# Fitting a nanobody to a response regulator receiver

The target, a response regulator receiver from Kutzneria sp., poses a problem of mixed chemistry. Along its helices and a neighbouring loop, hydrophobic side chains lie among arginines, acids and glutamine. A binder has to cover the nonpolar surface without stranding polar groups that would otherwise be satisfied by water.

Target sequence, possibly one domain of the protein: MFSYGTHGFQEIDAQFLLLYTLVAQSALQSVGRARMAEEQIEQLRAAMESRAVIEQAKGILMAVRGLTDDQAFQELVAQSQRDNVKLRTVARRFVAMATGRVPGAKAGEGQ

Starting nanobody (VHH): QVQLQESGGGLVQAGGSLRLSCAASGNTLSTDGMGWYRQAPGKEREFVAAILGPVFTNYADSVKGRFTISRDNAKNTVYLQMNSLKPEDTAVYYCASYLTVYWGQGTQVTVSS

Co-folded model of the target and the binder:
């Protein structure tokens, strides 16, 4: 056991430890920012997808029933309110049926 | 909420015909979309036919030219006319609307060779 008691050596060890701590903290902050950015990208993608499916449903209604843009939107809103189901869910069901896909099951299946 | 009830299934020989019915009760379906789906044992549920609005119909490739979907708004009922039936059409058939999607009991169609 060497106890030299030199302030210089203990200060160098403390500074080295502080430097490693600052580097490690900076790396952790960078990972945290990347995770937050990934979450924001996913939230934006989900919102864009929800908007896209509603526009698809409106377009089909306009073509099939001869509705205006506003009439098609109001039809979807009315169904969403009547069934107490999210507008995007109504739109997804309609688009799935129109494109020959299996819509989600009633009990919590989601898309 | 709309309640849907399928009927008209049964046993039929290959080449025969059946007509399935899907009656809606509760709130009217009006001109909304309705569709038929089927599930054979051990297989995933698949799309068969849909009717949207007054004129738009869509069919799975496997049933085009053999099946016809139609609607009677006065009876609030959708029909699936199935002609030239094949053994591979054997399945439980379900109807659905874009307003309500559920997988109840369905109606069994069995096509014998």
């Amino acid at each position: 056991m060497f106890s030299y008691g030199t302030h210089g050596f203990q200060e160098i060890d403390a500074q080295f430890l502080l430097l490693y701590t600052l580097v490690a903290q900076s790396a952790l902050q960078s990972v945290g920012r990347a995770r937050m950015a990934e979450e924001q990208i996913e939230q934006l993608r989900a919102a864009m997808e929800s908007r896209a499916v509603i526009e698809q449903a409106k377009g089909i209604l306009m073509a099939v029933r001869g509705l205006t843009d506003d009439q098609a939107f109001q039809e979807l809103v009315a169904q969403s309110q009547r069934d107490n189901v999210k507008l995007r869910t109504v739109a997804r069901r309609f688009v799935a049926m129109a494109t020959g896909r299996v819509p989600g099951a009633k009990a919590g299946e989601g898309q | 909420q709309v309640q849907l009830q399928e009927s008209g299934g049964g046993l039929v020989q290959a080449g025969g015909s059946l007509r399935l019915s899907c009656a809606a009760s509760g709130n009217t379906l009006s001109t909304d979309g309705m569709g038929w789906y089927r599930q054979a044992p051990g297989k995933e549920r698949e799309f068969v036919a849909a009717i949207l609005g007054p004129v738009f119909t869509n069919y799975a490739d496997s049933v085009k030219g053999r099946f016809t979907i139609s609607r009677d708004n006065a009876k609030n009922t959708v029909y699936l006319q199935m002609n030239s039936l094949k053994p591979e059409d054997t399945a439980v058939y379900y109807c659905a609307s874009y307003l309500t999607v559920y997988w109840g009991q369905g109606t069994q169609v069995t096509v014998s060779s």

None of these binders has been made or assayed, and all structures and binding effects are predictions. Numbering runs sequentially along each chain rather than following an antibody scheme. Mutations are always in the nanobody, mostly in its binding loops, CDR1 to CDR3. Each design is built on and compared with the reference, the best design so far.

## 1. Threonine 100 to alanine

Changing threonine 100 to alanine in CDR3 is expected to leave affinity about the same. Thr100 only grazes the target's Arg93, while Ala100 hydrogen-bonds to it through the backbone. Elsewhere, the binder's Phe56 loses contact with the target's Ala98. The threonine side chain seems to contribute little, and the starting nanobody remains the reference.

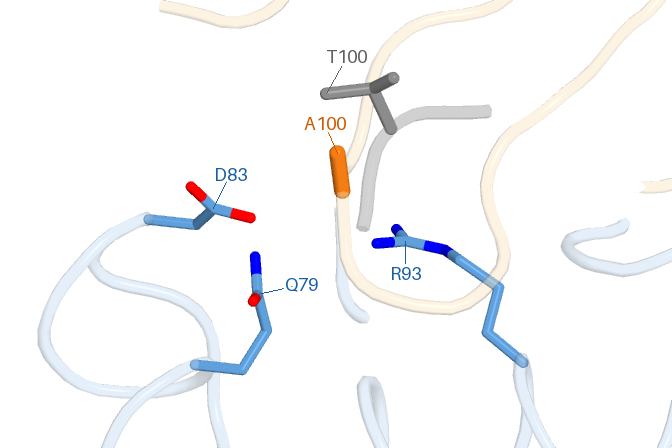
Threonine 100 to alanine near Gln79, Asp83 and Arg93, with the old side chain in gray, the new one in orange and target residues in blue. Throughout, dashed lines are the polar contacts of just the one model drawn; only those that persist from model to model count as bonds in the text.

## 2. Aspartate 32 to leucine, glycine 33 to alanine, glycine 53 to serine

With aspartate 32 to leucine and glycine 33 to alanine in CDR1, plus glycine 53 to serine in CDR2, the nanobody is expected to be a stronger binder. Asp32 forms a salt bridge with the target's Arg65 but also sits near the like charge of Glu75. Leu32 instead packs against the target's Leu61, Gln79 and Phe94, and hydrogen-bonds to Arg65 through its backbone.

Both glycines make only marginal contact. Ala33 now reaches the target's Phe94 and Met97, and Ser53 hydrogen-bonds to the backbone of its Val64. Added packing and relief of repulsion plausibly outweigh the lost salt bridge, though no one mutation can take the credit. All three enter the new reference.

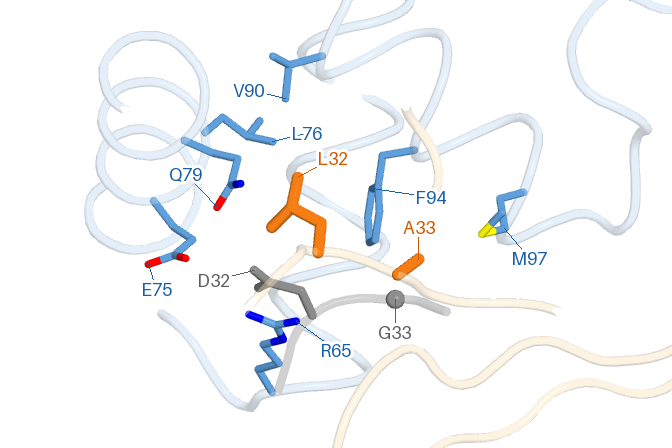
Aspartate 32 to leucine and glycine 33 to alanine, with the target's Arg65, Glu75, Gln79, Phe94 and Met97.

## 3. Leucine 32 to valine, leucine 52 to threonine, asparagine 58 to serine

Leucine 32 to valine, leucine 52 to threonine and asparagine 58 to serine are together expected to reduce affinity sharply. No reliable binding pose emerges, so only the old contacts can guide us. In CDR2, Leu52 covers the target's Val64 and Ala98, and Asn58 hydrogen-bonds to the Ala98 backbone. All three replacements are shorter and may fall short of their partners. The reference stands.

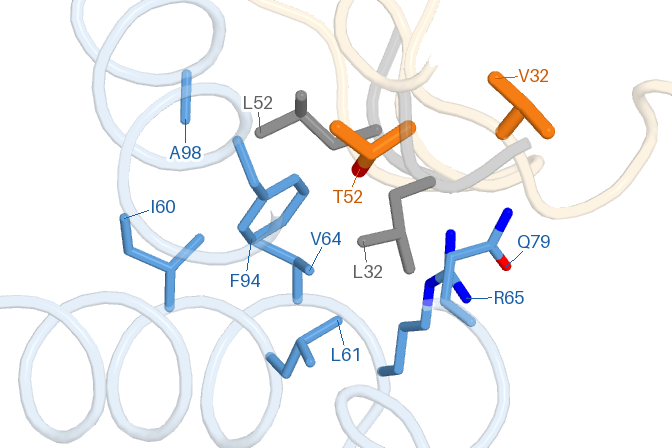
Leucine 52 to threonine and leucine 32 to valine, laid onto the earlier pose beside the target's Leu61, Val64, Phe94 and Ala98.

## 4. Phenylalanine 56 to methionine

Phenylalanine 56 to methionine, in CDR2, is expected to give a weaker binder. Both side chains rest on the target's Val64, but two nearby hydrogen bonds disappear: from the binder's Leu52 to the target's Arg65, and from the binder's Ser53 to Val64. The rigid ring may help position the loop in a way that flexible methionine cannot. Phe56 stays.

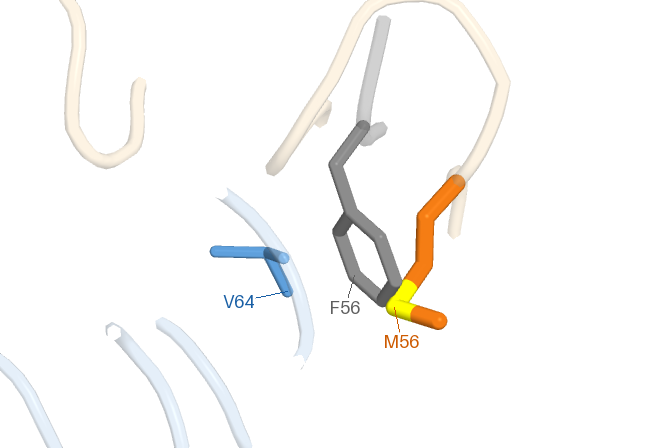
Phenylalanine 56 to methionine beside the target's Val64.

## 5. Alanine 33 to serine, phenylalanine 56 to glycine, serine 97 to glutamate

A much weaker binder is expected from combining alanine 33 to serine, phenylalanine 56 to glycine and serine 97 to glutamate. The complex cannot be placed with confidence. The mutations add a hydroxyl where Ala33 meets the target's Phe94 and Met97, remove the ring on its Val64, and put a charge in CDR3 near Met97. Any of these could disrupt nonpolar packing, and none is kept.

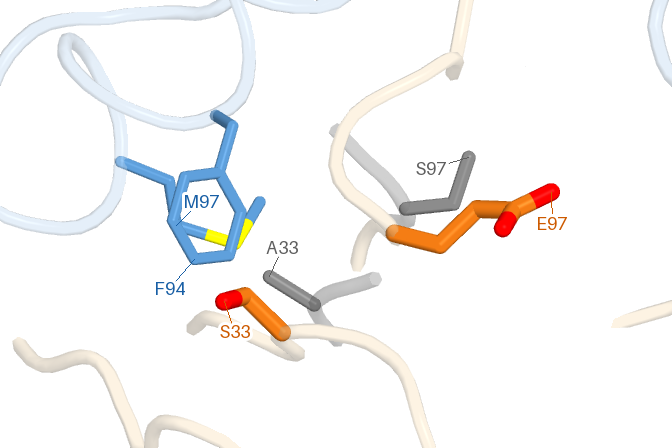
Alanine 33 to serine and serine 97 to glutamate, with the target's Phe94 and Met97.

## 6. Tyrosine 98 to phenylalanine

Tyrosine 98 to phenylalanine, in CDR3, is expected to enhance affinity. Tyr98 hydrogen-bonds to the target's Gln79 and Asp83, and its ring lies against Gln79, Val90, Arg93, Phe94 and Met97. Phe98 gives up those bonds, keeps all the packing and gains a backbone hydrogen bond to Arg93. In CDR1, the backbones of Ser30 and Leu32 gain bonds to the target's Arg82 and Gln79, respectively.

A hydroxyl must shed water to bind, so its hydrogen bonds are not always a net gain. Here its removal may also let CDR1 settle more favorably. This design becomes the reference.

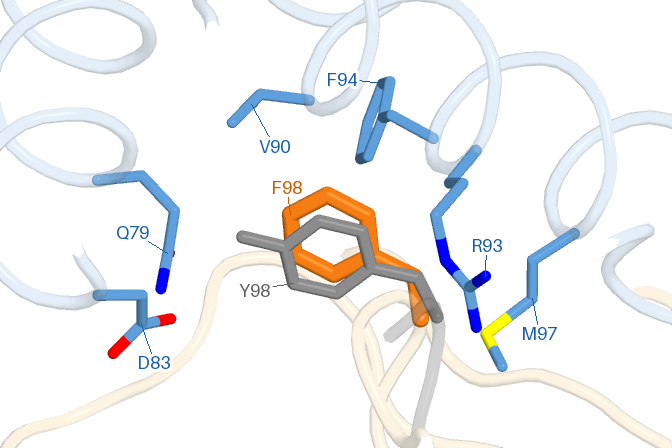
Tyrosine 98 to phenylalanine among the target's Gln79, Asp83, Val90, Arg93, Phe94 and Met97.

## 7. Threonine 31 to serine, leucine 32 to methionine, threonine 100 to isoleucine

Threonine 31 to serine, leucine 32 to methionine and threonine 100 to isoleucine are expected to make a far weaker binder. Ser31 gains a backbone hydrogen bond to the target's Arg65. However, Met32 merely brushes that arginine, abandoning leucine's packing on Leu61, Glu75, Gln79 and Phe94. Ile100 loses threonine's backbone bond to the target's Arg93. The lost packing is a likely contributor, although it is not isolated. The reference is unchanged.

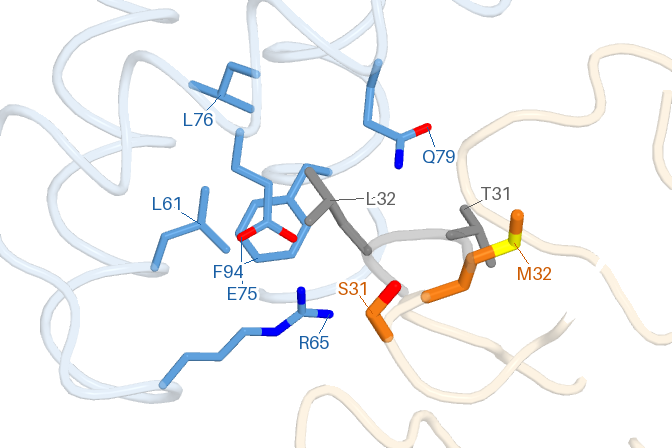
Leucine 32 to methionine and threonine 31 to serine, with the target's Leu61, Arg65, Glu75, Gln79 and Phe94.

## 8. Alanine 33 to tyrosine, phenylalanine 98 to tryptophan, leucine 99 to asparagine

Alanine 33 to tyrosine, phenylalanine 98 to tryptophan and leucine 99 to asparagine are expected to reduce affinity. Tyr33 reaches the target's Leu61 and hydrogen-bonds to Arg65 and Glu75, but the binder's Leu32 loses its hold on Leu61 and Arg65. Trp98 picks up the target's Leu76 while losing Arg93 and Met97. Asn99 trades leucine's broad packing for a hydrogen bond to the target's Asp83. The new contacts appear to come at the expense of existing ones, and the mutations are dropped.

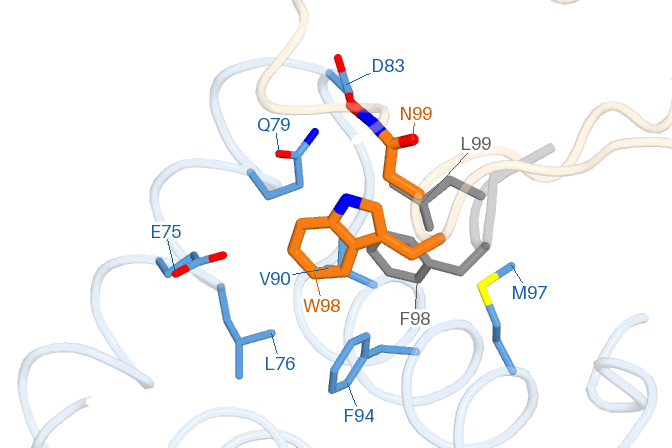
Phenylalanine 98 to tryptophan and leucine 99 to asparagine, with the target's Leu76, Gln79, Asp83, Val90 and Phe94.

## 9. Threonine 28 to isoleucine

After threonine 28 to isoleucine in CDR1, the nanobody is expected to be a stronger binder. Neither side chain makes steady contact with the target, though the nearby Ser30 gains a backbone hydrogen bond to the target's Gln79. An effect on loop shape is possible, but the contacts do not really explain the result. Ile28 joins the reference.

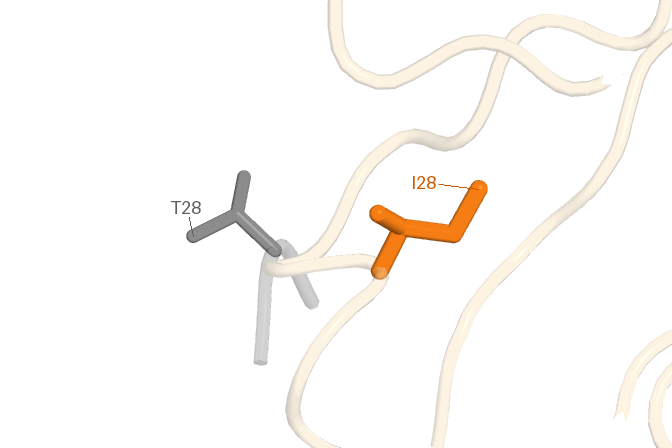
Threonine 28 to isoleucine, with the old binder laid onto the new pose and no target residue close enough to draw.

## 10. Leucine 99 to glutamine

Leucine 99 to glutamine, in CDR3, is expected to reduce affinity greatly. Leu99 lies across the target's Gln79, Asp83, Val90 and Arg93. Gln99 hydrogen-bonds to Gln79, Asp83 and, through its backbone, Arg93, but packs only against Asp83. The binder's Leu32 and Phe98 also lose backbone bonds. Polar residues have nonpolar stretches too, and covering these along with Val90 seems worth more than pairing with their tips. Leu99 is retained.

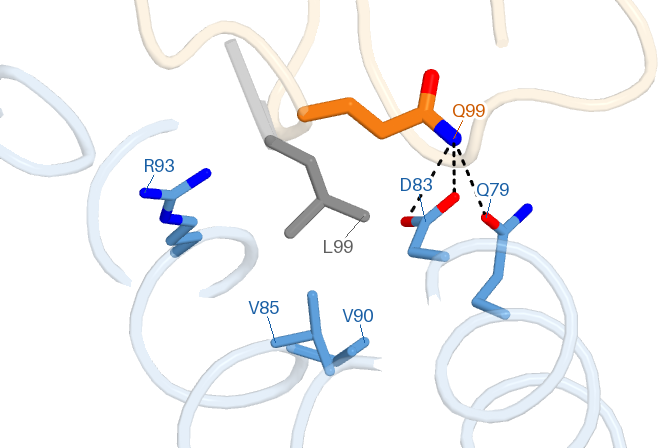
Leucine 99 to glutamine, with the target's Gln79, Asp83, Val90 and Arg93.

## 11. Alanine 96 to valine

Alanine 96 to valine, at the base of CDR3, is expected to yield a much weaker binder. Either residue hardly touches the target's Met97. Some contacts appear elsewhere, but the binder's Ser30 loses its hold on the target's Gln79 and Arg82. The branched side chain may disturb how the loops sit, though its own contacts offer no explanation. Ala96 stays.

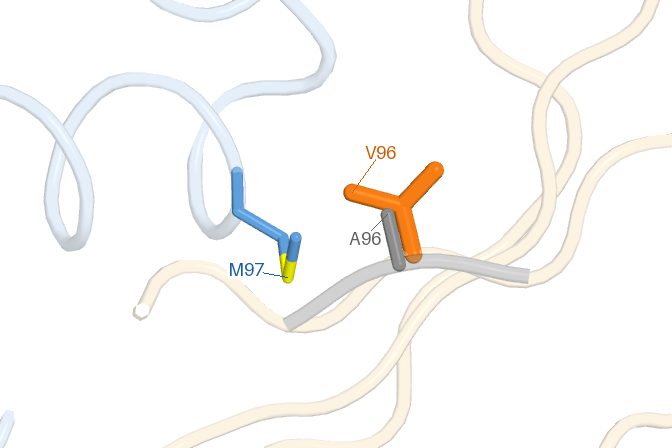
Alanine 96 to valine near the target's Met97.

## 12. Phenylalanine 98 to threonine

A weaker binder is expected from phenylalanine 98 to threonine. Thr98 still meets the target's Arg93 and Phe94, but loses the ring's contacts with Gln79, Val90 and Met97. The binder's Leu99 also stops packing on Val90 and Arg93. New backbone bonds elsewhere apparently cannot make up for an underfilled site, so Phe98 remains.

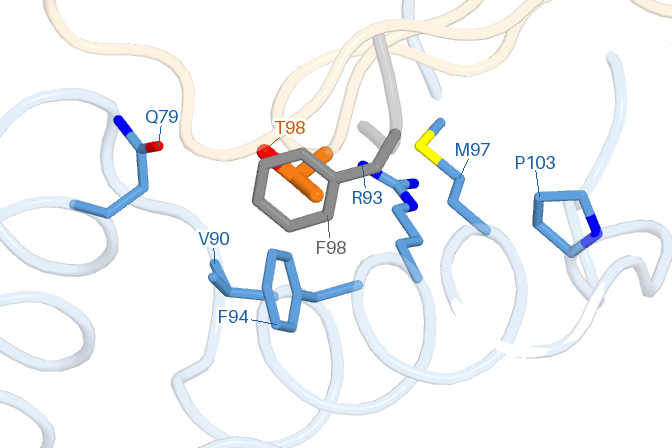
Phenylalanine 98 to threonine, with the target's Gln79, Val90, Arg93, Phe94 and Met97.

## 13. Methionine 34 to asparagine, glycine 35 to isoleucine, valine 101 to aspartate

Methionine 34 to asparagine, glycine 35 to isoleucine and valine 101 to aspartate are expected to reduce affinity severely. All three original residues make only slight contact. Ile35 now packs on the target's Met97, while Asn34 and Asp101 find no steady partner. The pose shifts, and the binder's Tyr37 loses Met97. Residue 34 usually faces a nanobody's core, so a polar replacement may also unsettle the fold. The reference holds.

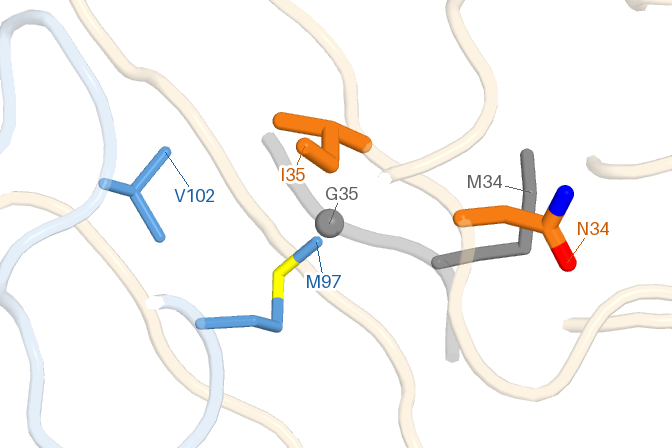
Glycine 35 to isoleucine and methionine 34 to asparagine, with the target's Met97 and Val102.

## 14. Leucine 32 to phenylalanine

Leucine 32 to phenylalanine is expected to make a far weaker binder. The ring still packs on the target's Leu61, Gln79 and Phe94, and meets Arg65 in place of Glu75. However, the backbone hydrogen bonds to Arg65 and Gln79 vanish, as does the one from the binder's Ser30 to Gln79. Hydrophobicity alone seems insufficient: leucine's shape may allow packing and backbone bonding at once. Leu32 is kept.

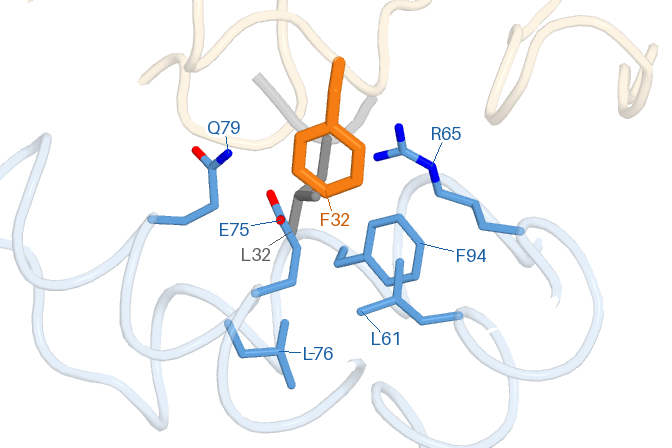
Leucine 32 to phenylalanine among the target's Leu61, Arg65, Glu75, Gln79 and Phe94.

## 15. Glycine 35 to aspartate, phenylalanine 56 to tyrosine, serine 97 to glutamine

Together, glycine 35 to aspartate, phenylalanine 56 to tyrosine and serine 97 to glutamine are expected to reduce affinity steeply. No dependable pose is found. Two small residues bordering the target's Met97 become larger polar ones, and the ring on its Val64 gains a hydroxyl. Crowding or a buried charge could be responsible, but the effects cannot be separated. None is carried forward.

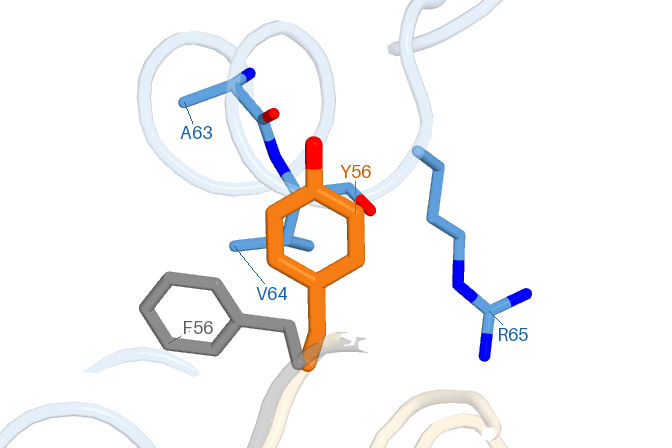
Phenylalanine 56 to tyrosine, laid onto the earlier pose beside the target's Ala63, Val64 and Arg65.

## 16. Leucine 52 to glutamate, phenylalanine 98 to aspartate, tyrosine 102 to leucine

With leucine 52 to glutamate, phenylalanine 98 to aspartate and tyrosine 102 to leucine, a much weaker binder is expected. Its placement is uncertain. The binder's Tyr102 has no steady contact to lose, but the other mutations put acids where hydrophobic side chains cover the target's Val64 and Phe94. Nearby arginines probably cannot repay the cost of stripping water from those charges. The reference stays.

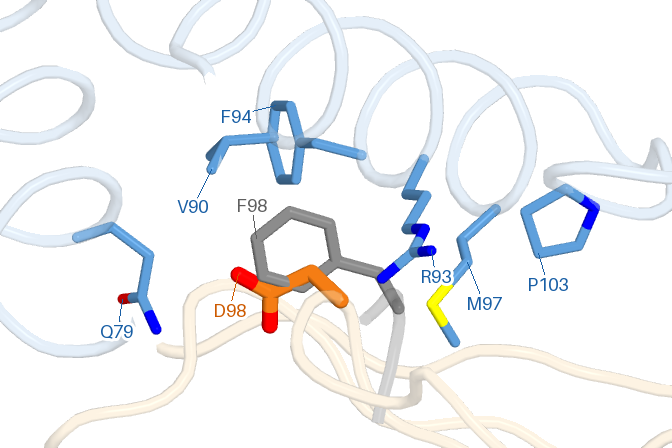
Phenylalanine 98 to aspartate, with the target's Val90, Arg93, Phe94 and Met97.

## 17. Glycine 35 to tyrosine, leucine 52 to methionine, phenylalanine 98 to leucine

Glycine 35 to tyrosine, leucine 52 to methionine and phenylalanine 98 to leucine are expected to reduce affinity by a wide margin. Again there is no trustworthy pose. Tyr35 adds considerable bulk near the target's Met97, while Met52 and Leu98 remain hydrophobic but reshape the contacts with its Val64 and Phe94. Poor steric fit is a plausible cause, and the mutations are not kept.

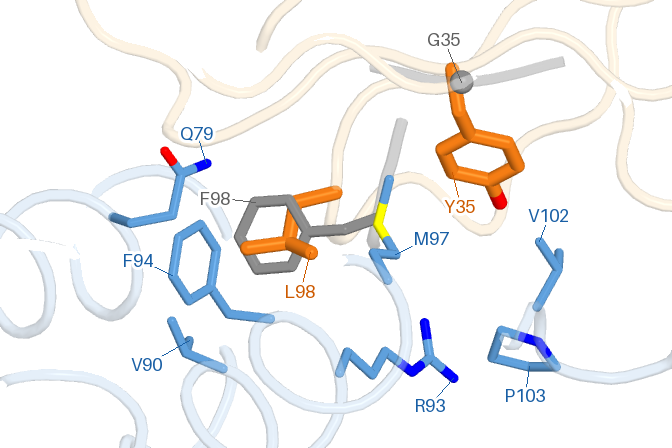
Phenylalanine 98 to leucine and glycine 35 to tyrosine, with the target's Val90, Phe94, Met97 and Val102.

## What this target wants

The best overall is design 9, carrying Ile28, Leu32, Ala33, Ser53 and Phe98. It is expected to be a much stronger binder than the starting nanobody, though its predicted interface is only moderately confident.

Final sequence: QVQLQESGGGLVQAGGSLRLSCAASGNILSTLAMGWYRQAPGKEREFVAAILSPVFTNYADSVKGRFTISRDNAKNTVYLQMNSLKPEDTAVYYCASFLTVYWGQGTQVTVSS

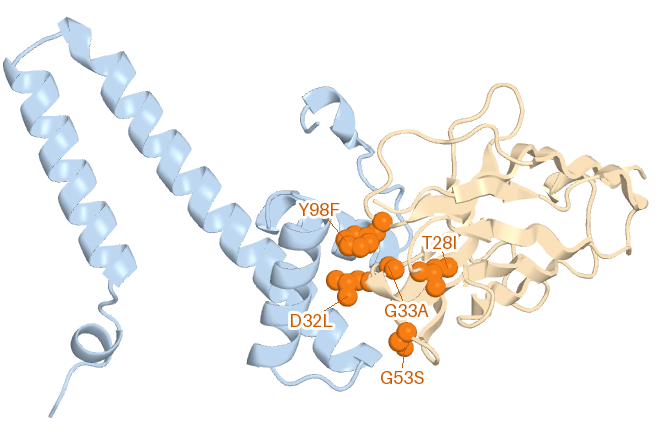
The final complex, with the target in pale blue, the binder in pale orange and side chains that differ from the start as orange spheres.

The predictions favor closely fitted hydrophobic side chains around the target's Phe94, supported by backbone hydrogen bonds to its Arg65, Gln79, Arg82 and Arg93. On the binder, that means leucine at 32, phenylalanine at 98 and leucine at 99, with alanine at 33 supported only in combination. Isoleucine at 28 is favored for reasons that remain unclear.

In CDR2, the favored arrangement places Leu52 and Phe56 on the target's Val64, with Ser53 and Asn58 bonding to the target's backbone. The framework's Tyr37 and Phe47 cover the target loop from Gly100 to Pro103, although neither is varied here.

The predictions argue against polar replacements at binder positions 98 and 99, an aromatic ring at 32, methionine at 56 and valine at 96. Enlarging Gly35 or Ser97 also looks risky, though the evidence comes only from combined mutations. Above all, they disfavor gaining a side-chain hydrogen bond at the cost of packing or of the backbone bonds that hold CDR1 against the target.